# Changes to a minibinder against a TIGR02530 family flagellar protein

The surface that the binder covers on its target, a TIGR02530 family flagellar biosynthesis protein from Eubacteriales, consists of an exposed strand edge and an adjoining hydrophobic patch, bordered by loops and charged helices. The 86-residue binder lays its first helix across the patch and pairs a strand with the edge. All structures and binding outcomes described here are computed predictions, not measurements.

Target sequence: MIQRVSSAQQQTSLNKLRMASDRAAFQSILQERLEQSESVRLSRHAQQRVEQRGIEMTPSLINDISSSVDRASAKGVKDIVVISPRQAFIVNVPSRLIVTAMTTEEMKENVFTNIDGAVIL

Starting binder sequence: MSEEEEERREALEFFKSVLSVLASKGGKPSKEELRRFLELSVDELREALERFEEEYGFAIMFGEFSEEEYEIFKEAAEEYLEELEQ

Folding the sequences together gives this model.
Amino acid sequence: MIQRVSSAQQQTSLNKLRMASDRAAFQSILQERLEQSESVRLSRHAQQRVEQRGIEMTPSLINDISSSVDRASAKGVKDIVVISPRQAFIVNVPSRLIVTAMTTEEMKENVFTNIDGAVIL
Amino acid sequence: MSEEEEERREALEFFKSVLSVLASKGGKPSKEELRRFLELSVDELREALERFEEEYGFAIMFGEFSEEEYEIFKEAAEEYLEELEQ
């Protein structure tokens, strides 16, 4: 079983309203640390998708995405899909930017145009 | 015992999703092409992926691939092929 997000977190929508400004400050600090490590950044759209889909951006997952970008950069690939058991990420390699996120269920129904590589975790 | 079966089933579904993505990117391969792909060793698989990249301009990169993961991948591919034959 690889599910990391429970239904209970989806039931805490009232906490979302209270924490909007706290979340913005937290996200700014997190994003700054990722940039200092030459990790990856989340676009505004990707952040919304991650929150809406209940995707848990653990340090391990972030490191895996960063390593995937490094491997793709070495091959000169510009846009990749990073595929994990429960979700996938579209990443622009030169900017190290996660453009969007989706669940594995959504991935099965998509045709991936305009990407030139896949990294399978 | 049933936990191991559930983990294996999840891995099979994951690799079937990977195969679906690869098929969409390289066009829909014939049943014969997929069967020959499934007969490859791990080293031959790596070579085939390099040739795929050269031909279609689409790079396929894996993390570490254990022998167990490779066998599960082959099983997923066979199930995928049988679904296509329906």
């Amino acid at each position: 079983m690889i599910q990391r997000v429970s239904s209970a977190q989806q039931q805490t929508s009232l906490n979302k309203l209270r924490m909007a400004s706290d979340r913005a400050a937290f996200q700014s600090i997190l994003q700054e640390r990722l940039e200092q490590s030459e990790s990856v950044r989340l676009s505004r759209h990707a952040q919304q998708r991650v929150e809406q889909r209940g995707i848990e951006m653990t340090p391990s997952l972030i490191n895996d995405i960063s390593s995937s970008v490094d491997r793709a950069s070495a091959k000169g690939v510009k846009d990749i899909v990073v595929i994990s058991p429960r979700q996938a990420f579209i990443v622009n390699v030169p900017s190290r930017l996660i453009v969007t996120a989706m669940t594995t269920e959504e991935m099965k129904e998509n045709v991936f145009t305009n990407i030139d590589g896949a990294v399978i975790l | 015992m049933s936990e191991e079966e559930e983990e294996r089933r999840e891995a099979l579904e994951f690799f079937k999703s990977v195969l679906s993505v690869l098929a969409s990117k390289g066009g829909k391969p014939s049943k014969e092409e997929l069967r020959r792909f499934l007969e490859l060793s791990v080293d031959e698989l790596r070579e085939a992926l390099e040739r795929f990249e050269e031909e279609y301009g689409f790079a396929i990169m894996f993390g570490e691939f254990s022998e167990e993961e490779y066998e599960i991948f082959k099983e997923a591919a066979e199930e995928y092929l049988e679904e296509l034959e329906q």

Each mutant is built on the best design so far, the incumbent, and compared with it. Changes are always in the binder.

## S17G

Binder S17, in the first helix, rests against target K108. The predicted outcome of S17G is no real change in binding, and the incumbent stays. The mutant cannot be placed reliably, so its contacts are unknown, but the serine side chain appears dispensable.

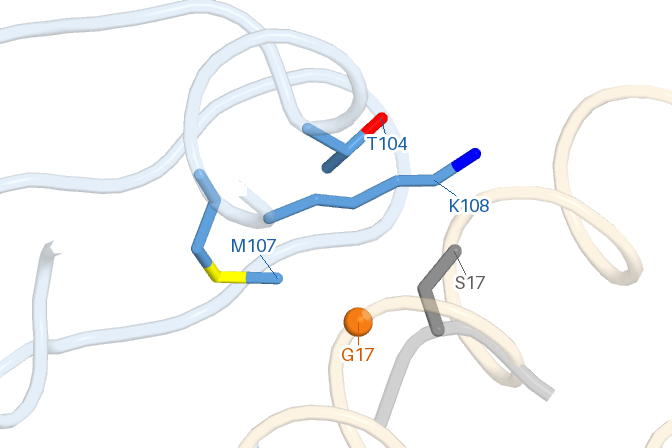
S17G is shown near target T104, M107 and K108, with the old side chain gray, the new one orange and target residues blue. Each close-up shows one of several predicted models, with close polar atoms joined by dashes; the text counts only contacts that most of the models share.

## S17F+F62I

Binder S17 meets target K108, while F62, in the binder's strand, contacts target I120 and hydrogen-bonds through its backbone to target R71. Following S17F+F62I, the complex shows essentially unchanged predicted binding, and neither change is kept.

F17 reaches target I83, M107 and F112, I62 preserves both contacts of F62, and binder E10 gains a salt bridge with target R86. The added contacts do not explain the flat result.

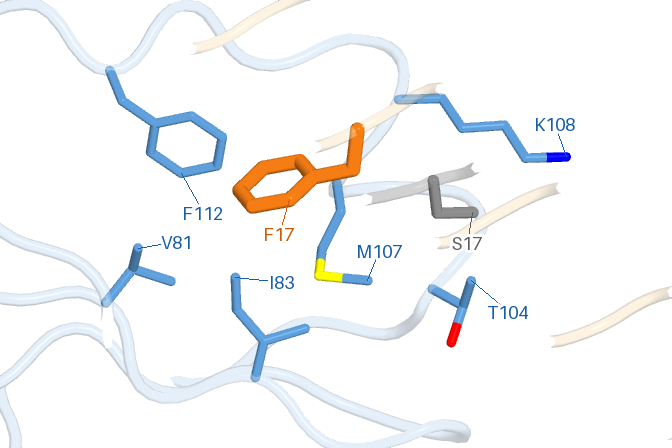
S17F is shown with target I83, M107, K108 and F112.

## F58Y

Binder F58, in the loop before the strand, lies against target I115, D116, G117 and A118. F58Y is predicted to weaken binding and is dropped. No dependable pose emerges. Tyrosine adds only a hydroxyl, which may be cramped here or lose water without finding a hydrogen-bond partner.

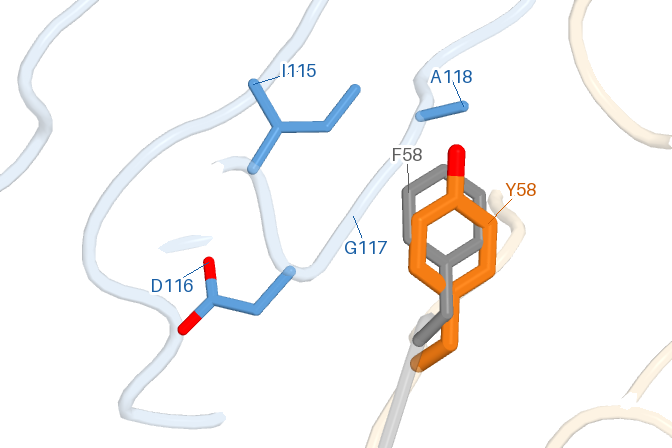
F58Y is shown against target I115 through A118.

## E13D+S17F

Binder E13 forms a salt bridge with target K108, which S17 also touches from the next helical turn. The E13D+S17F mutant roughly keeps the predicted strength of the incumbent and does not replace it.

The shorter D13 retains the salt bridge and lies against K108, while F17 contacts target M107 and F112. Position 17 seems to accommodate a large ring without clear benefit.

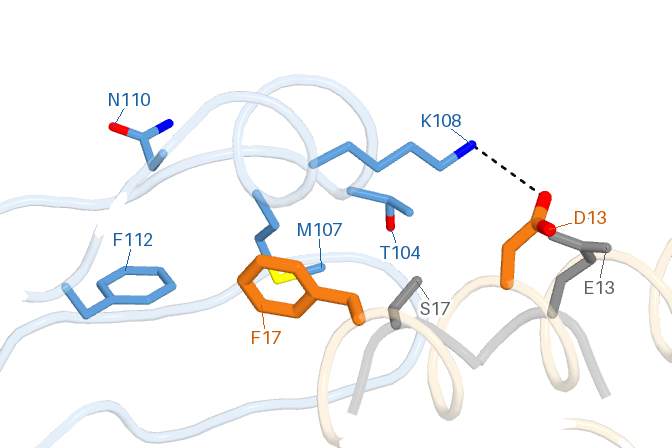
E13D+S17F is shown near target M107, K108 and F112.

## K25R+F62Y

Binder K25, in the first helix, hydrogen-bonds to the backbone of target F112 and I115. Binder F62 contacts target I120 and, through its backbone, R71. With K25R+F62Y, predicted binding gets worse, and the pair is discarded.

The pose is uncertain. Arginine's broad tip may fit the backbone carbonyls less well, or the tyrosine hydroxyl may be unsuited to a nonpolar neighborhood; the two cannot be separated.

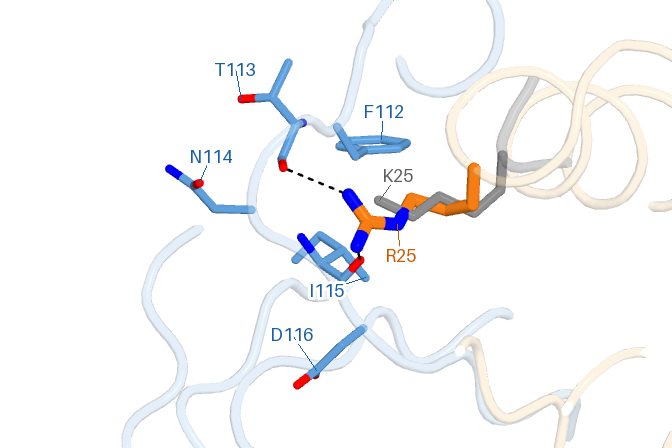
K25R is shown beside the target loop from F112 to D116.

## G63A

Binder G63, just past the strand, only grazes target R71 and I120. In the modelled complex, the G63A mutant binds more favorably and becomes the incumbent.

A63 makes a backbone-to-backbone hydrogen bond with target I120, bonds through its backbone to R71 and contacts L121. Alanine is less flexible than glycine, so it probably steadies the end of the strand and extends the pairing, while its methyl group adds a little nonpolar surface.

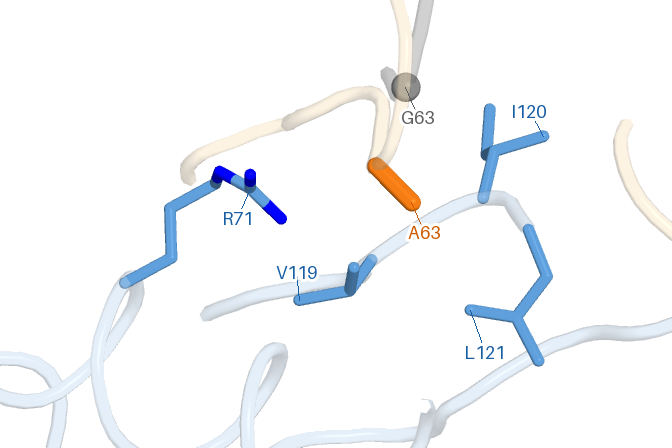
G63A is shown with target R71, I120 and L121.

## F14Y+F62Y

Binder F14, in the first helix, sits against target I83, S84, P85 and I120, and binder F62 also touches I120. The predicted outcome of F14Y+F62Y is a large loss of binding, so the incumbent stands.

No reliable arrangement is found. Both changes bring hydroxyls toward largely nonpolar surface, a plausible cost that this pair cannot assign to either position.

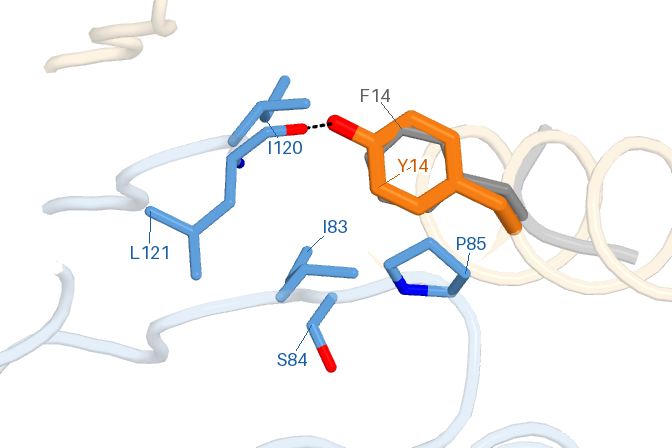
F14Y is shown with target I83, S84, P85 and I120.

## S17A+A59Y

In the incumbent, binder S17 only brushes target T104 and M107. A59, in the binder's strand, makes backbone hydrogen bonds with target D116 and A118. Following S17A+A59Y, the complex shows improved predicted binding, and both changes are carried forward.

A17 settles against T104 and M107. Y59 keeps the strand pairing and reaches target A72, K75 and V77. Binder M61 gives up its contacts with A72 and K75, binder E53 loses its salt bridge with K75, and binder E10 comes to rest against target R86. The ring plausibly covers this patch better than methionine does, and alanine suits a helix, but neither change is isolated.

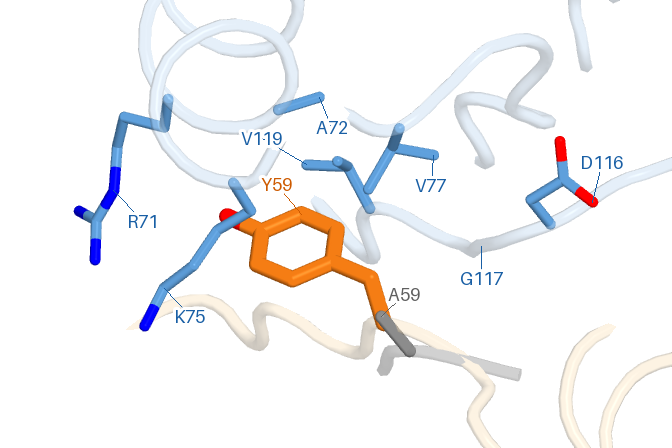
A59Y is shown with target A72, K75, V77 and D116.

## E10Y+F58Y

Binder E10, early in the first helix, lies against target R86 and forms a salt bridge with it. Binder F58 covers target I115 through A118. E10Y+F58Y is predicted to weaken binding greatly and is rejected.

The pose is unresolved. Tyrosine cannot replace the charge pairing with R86, but F58Y is already unfavorable alone, so the share due to E10Y is unclear.

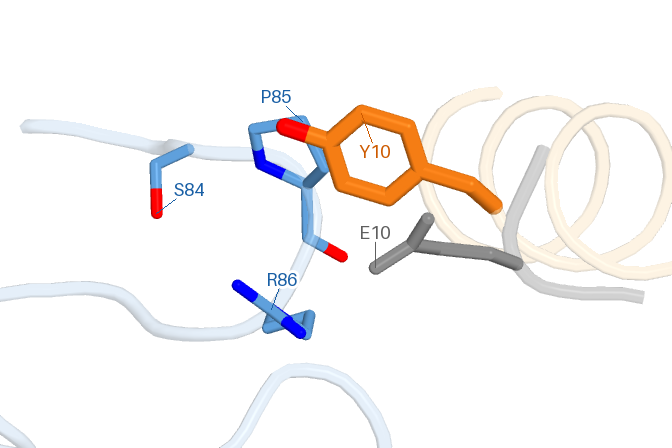
E10Y, laid onto the earlier design's pose, is shown near target S84, P85 and R86.

## S24K+F58A

Binder S24, in the first helix, makes slight contact with target F112, while binder F58 rests on target I115 through A118. The S24K+F58A mutant loses much of its predicted strength against the incumbent and is set aside.

It has no trustworthy pose. Removing the ring probably leaves that stretch of target uncovered, though the long, charged lysine may also contribute.

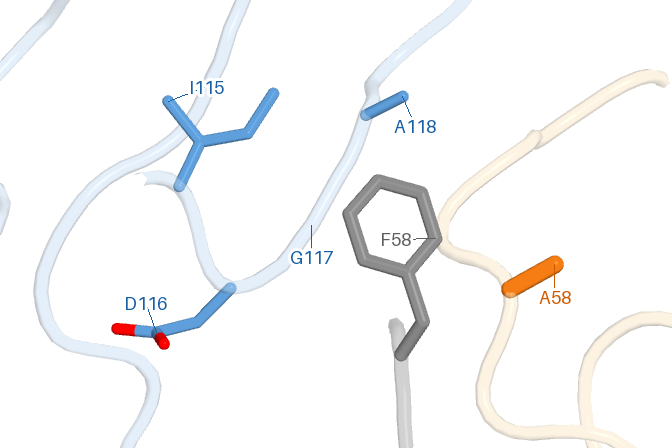
F58A, laid onto the earlier design's pose, is shown against target I115 through A118.

## F14M+G57L

Binder F14 contacts target I83, S84, P85 and I120, and G57, in the binder loop before the strand, grazes target D116. With F14M+G57L, predicted binding gets much worse, and the incumbent remains.

The binder's placement is uncertain. Flexible methionine may fill the site less well than a flat ring, and leucine may strain a loop shaped around glycine.

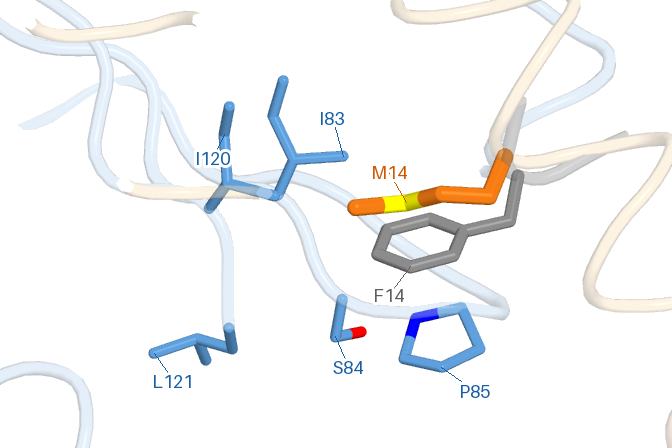
F14M, laid onto the earlier design's pose, is shown with target I83, P85 and I120.

## F14Y

Here only binder F14 changes, at its site against target I83, S84, P85 and I120. In the modelled complex, the F14Y mutant binds far less favorably than the incumbent and is not kept.

Although no firm pose results, this change alone is enough for a large loss. The site likely lacks either room or a polar partner for the hydroxyl.

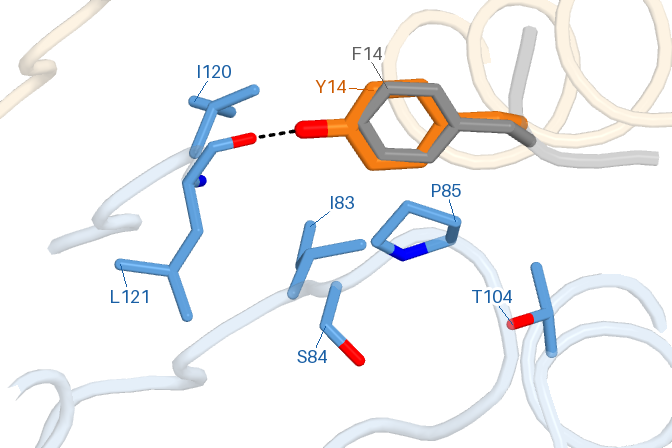
F14Y is shown among target I83, P85, T104 and I120.

## S24K+F58Y

Binder S24 skims target F112, and binder F58 lies along target I115 through A118. The predicted outcome of S24K+F58Y is a large loss of binding, and both changes are dropped.

Contacts cannot be assigned reliably. The loss exceeds that of F58Y alone, which hints at a cost from lysine, although the incumbent differs between the two comparisons.

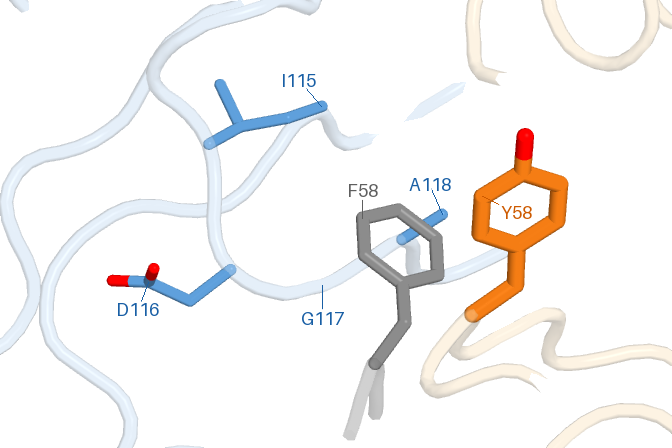
F58Y, laid onto the earlier design's pose, is shown beside target I115 through A118.

## I60L

Binder I60, within the strand, only lightly touches target A118 and I120. Following I60L, the complex shows severely impaired predicted binding, so isoleucine stays.

There is no dependable pose, and the sparse original contacts do not explain the loss. Isoleucine branches next to the backbone and favors strands more than leucine does, so it may hold the binder's pairing edge in shape.

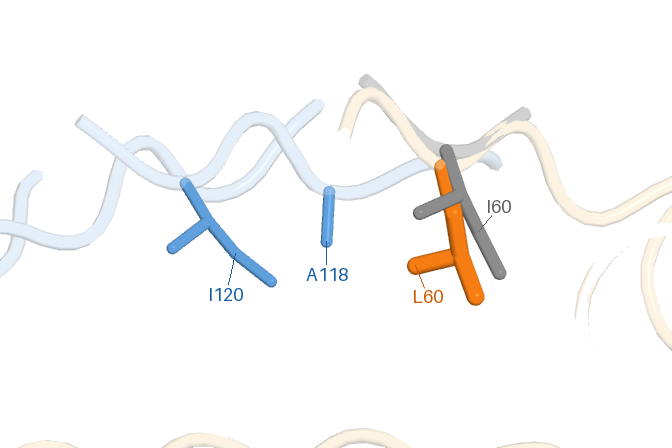
I60L is shown with target A118 and I120.

## S20L+A63F

Binder S20, in the first helix, brushes target M107 and F112. Binder A63 pairs with the backbone of target I120 and contacts L121. S20L+A63F is predicted to weaken binding sharply and is rejected.

The model cannot settle on a pose. Both changes put bulky side chains in place of small ones, and either could crowd the interface.

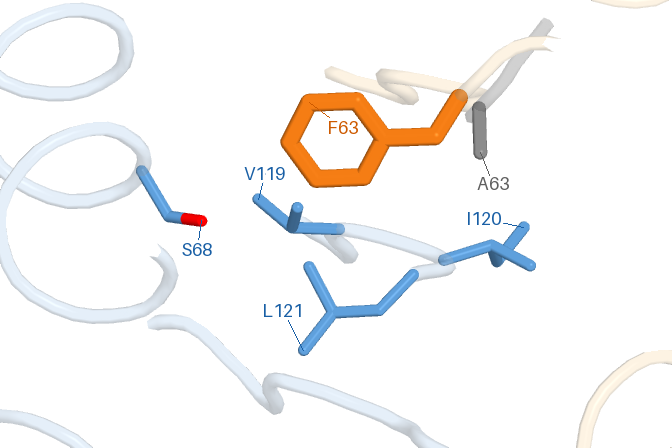
A63F is shown with target S68, V119, I120 and L121.

## A23R+K25T

In the first helix, binder A23 has no consistent target contact, whereas K25 hydrogen-bonds to the backbone of target I115. The A23R+K25T mutant falls far below the incumbent in predicted strength and is discarded.

Its pose is unreliable. Threonine is probably too short to preserve the hydrogen bond and is less suited to a helix, but an effect of arginine cannot be excluded.

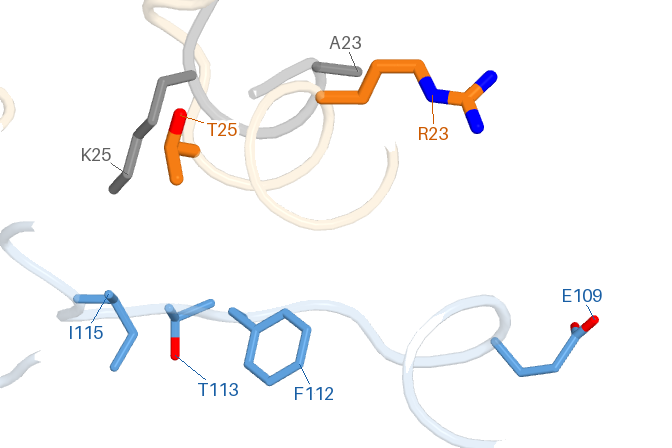
A23R+K25T is shown near target E109, F112, T113 and I115.

## M61S+E64H

M61, in the binder's strand, contacts target R71 and V119 and pairs with the backbone of target A118 and I120. Binder E64, in the following loop, has no stable contact. With M61S+E64H, predicted binding gets much better, and this mutant becomes the incumbent.

S61 keeps the pairing and the V119 contact and adds a hydrogen bond to R71. H64 only grazes target D64, I120 and L121. Binder S20 now bonds to the backbone of target M107, and binder Y59 also touches target G117. With Y59 covering part of methionine's former site, a small polar residue may suit position 61 better. Removing the glutamate could also ease repulsion from target D64, so the credit cannot be divided.

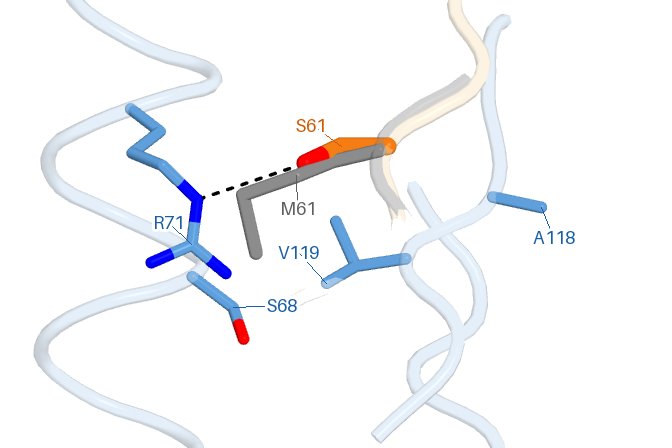
M61S is shown with target S68, R71, A118 and V119.

## F14Y+I60L

Binder F14 still lies against target I83, S84, P85 and I120, and binder I60 skims target A118 and I120. In the modelled complex, the F14Y+I60L mutant binds far less favorably than the incumbent and is dropped.

No reliable pose is obtained. Each change is costly alone, and the new residues at 61 and 64 evidently do not compensate for the pair.

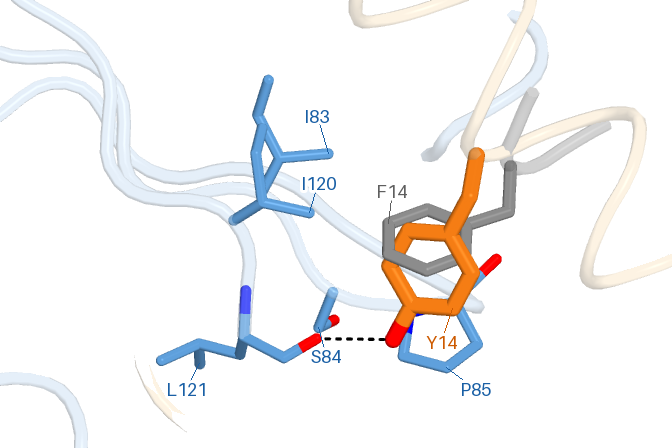
F14Y is shown beside target I83, S84, P85 and I120.

## S24K+I60L

Binder S24 now rests against target F112, while binder I60 has only marginal contact with target A118 and I120. The predicted outcome of S24K+I60L is a large loss of binding, and the incumbent is retained.

K24 hydrogen-bonds to the backbone of target K108, L60 presses more closely on A118 and I120, and binder V21 gains contact with target M107. However, binder E10 loses its contact and salt bridge with target R86, and binder A17 leaves M107. The first helix may have shifted, although I60L alone could account for the loss.

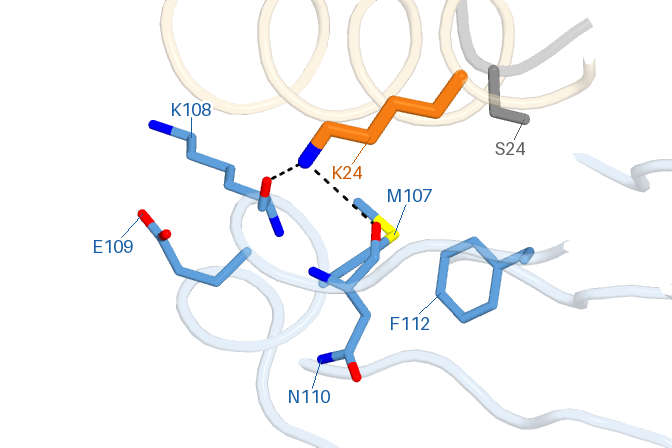
S24K is shown with target M107, K108 and F112.

## The resulting design

The best design carries S17A+A59Y+M61S+G63A+E64H. It is predicted to bind far better than the starting binder, and its interface is modelled with confidence.

Final binder sequence: MSEEEEERREALEFFKAVLSVLASKGGKPSKEELRRFLELSVDELREALERFEEEYGFYISFAHFSEEEYEIFKEAAEEYLEELEQ

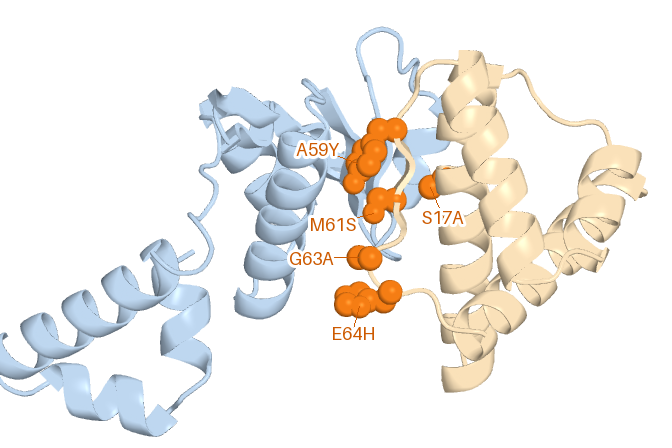
The whole final complex is shown with the target pale blue, the binder pale orange and the side chains that differ from the start as orange spheres.

## What the target wants from a binder

The predictions favor a binder strand whose backbone pairs with target D116, A118 and I120 through positions 59, 61 and 63. Alanine at 63 improves on glycine by itself. Tyrosine at 59, covering target A72, K75 and V77, and serine at 61, bonding to target R71, belong to favorable pairs, alongside A17 and H64 respectively. Position 60 favors isoleucine over leucine despite its slight contact.

They also favor nonpolar side chains on the hydrophobic surface. Binder F14, V18 and V21 together cover target V81, I83, P85, F112 and I120, while binder F58 covers target I115 through A118 and binder F62 meets I120. Around these, the best design has E10 paired with target R86, and S20 and K25 bonded to the target backbone. Position 17 is comparatively tolerant.

The clearest changes to avoid are tyrosine at 14 or 58 and leucine at 60, each predicted to weaken binding alone. Tyrosine at 62, bulky residues at 20, 24 or 63, and replacements of E10 or K25 appear only in unfavorable pairs, so the case against them is less certain.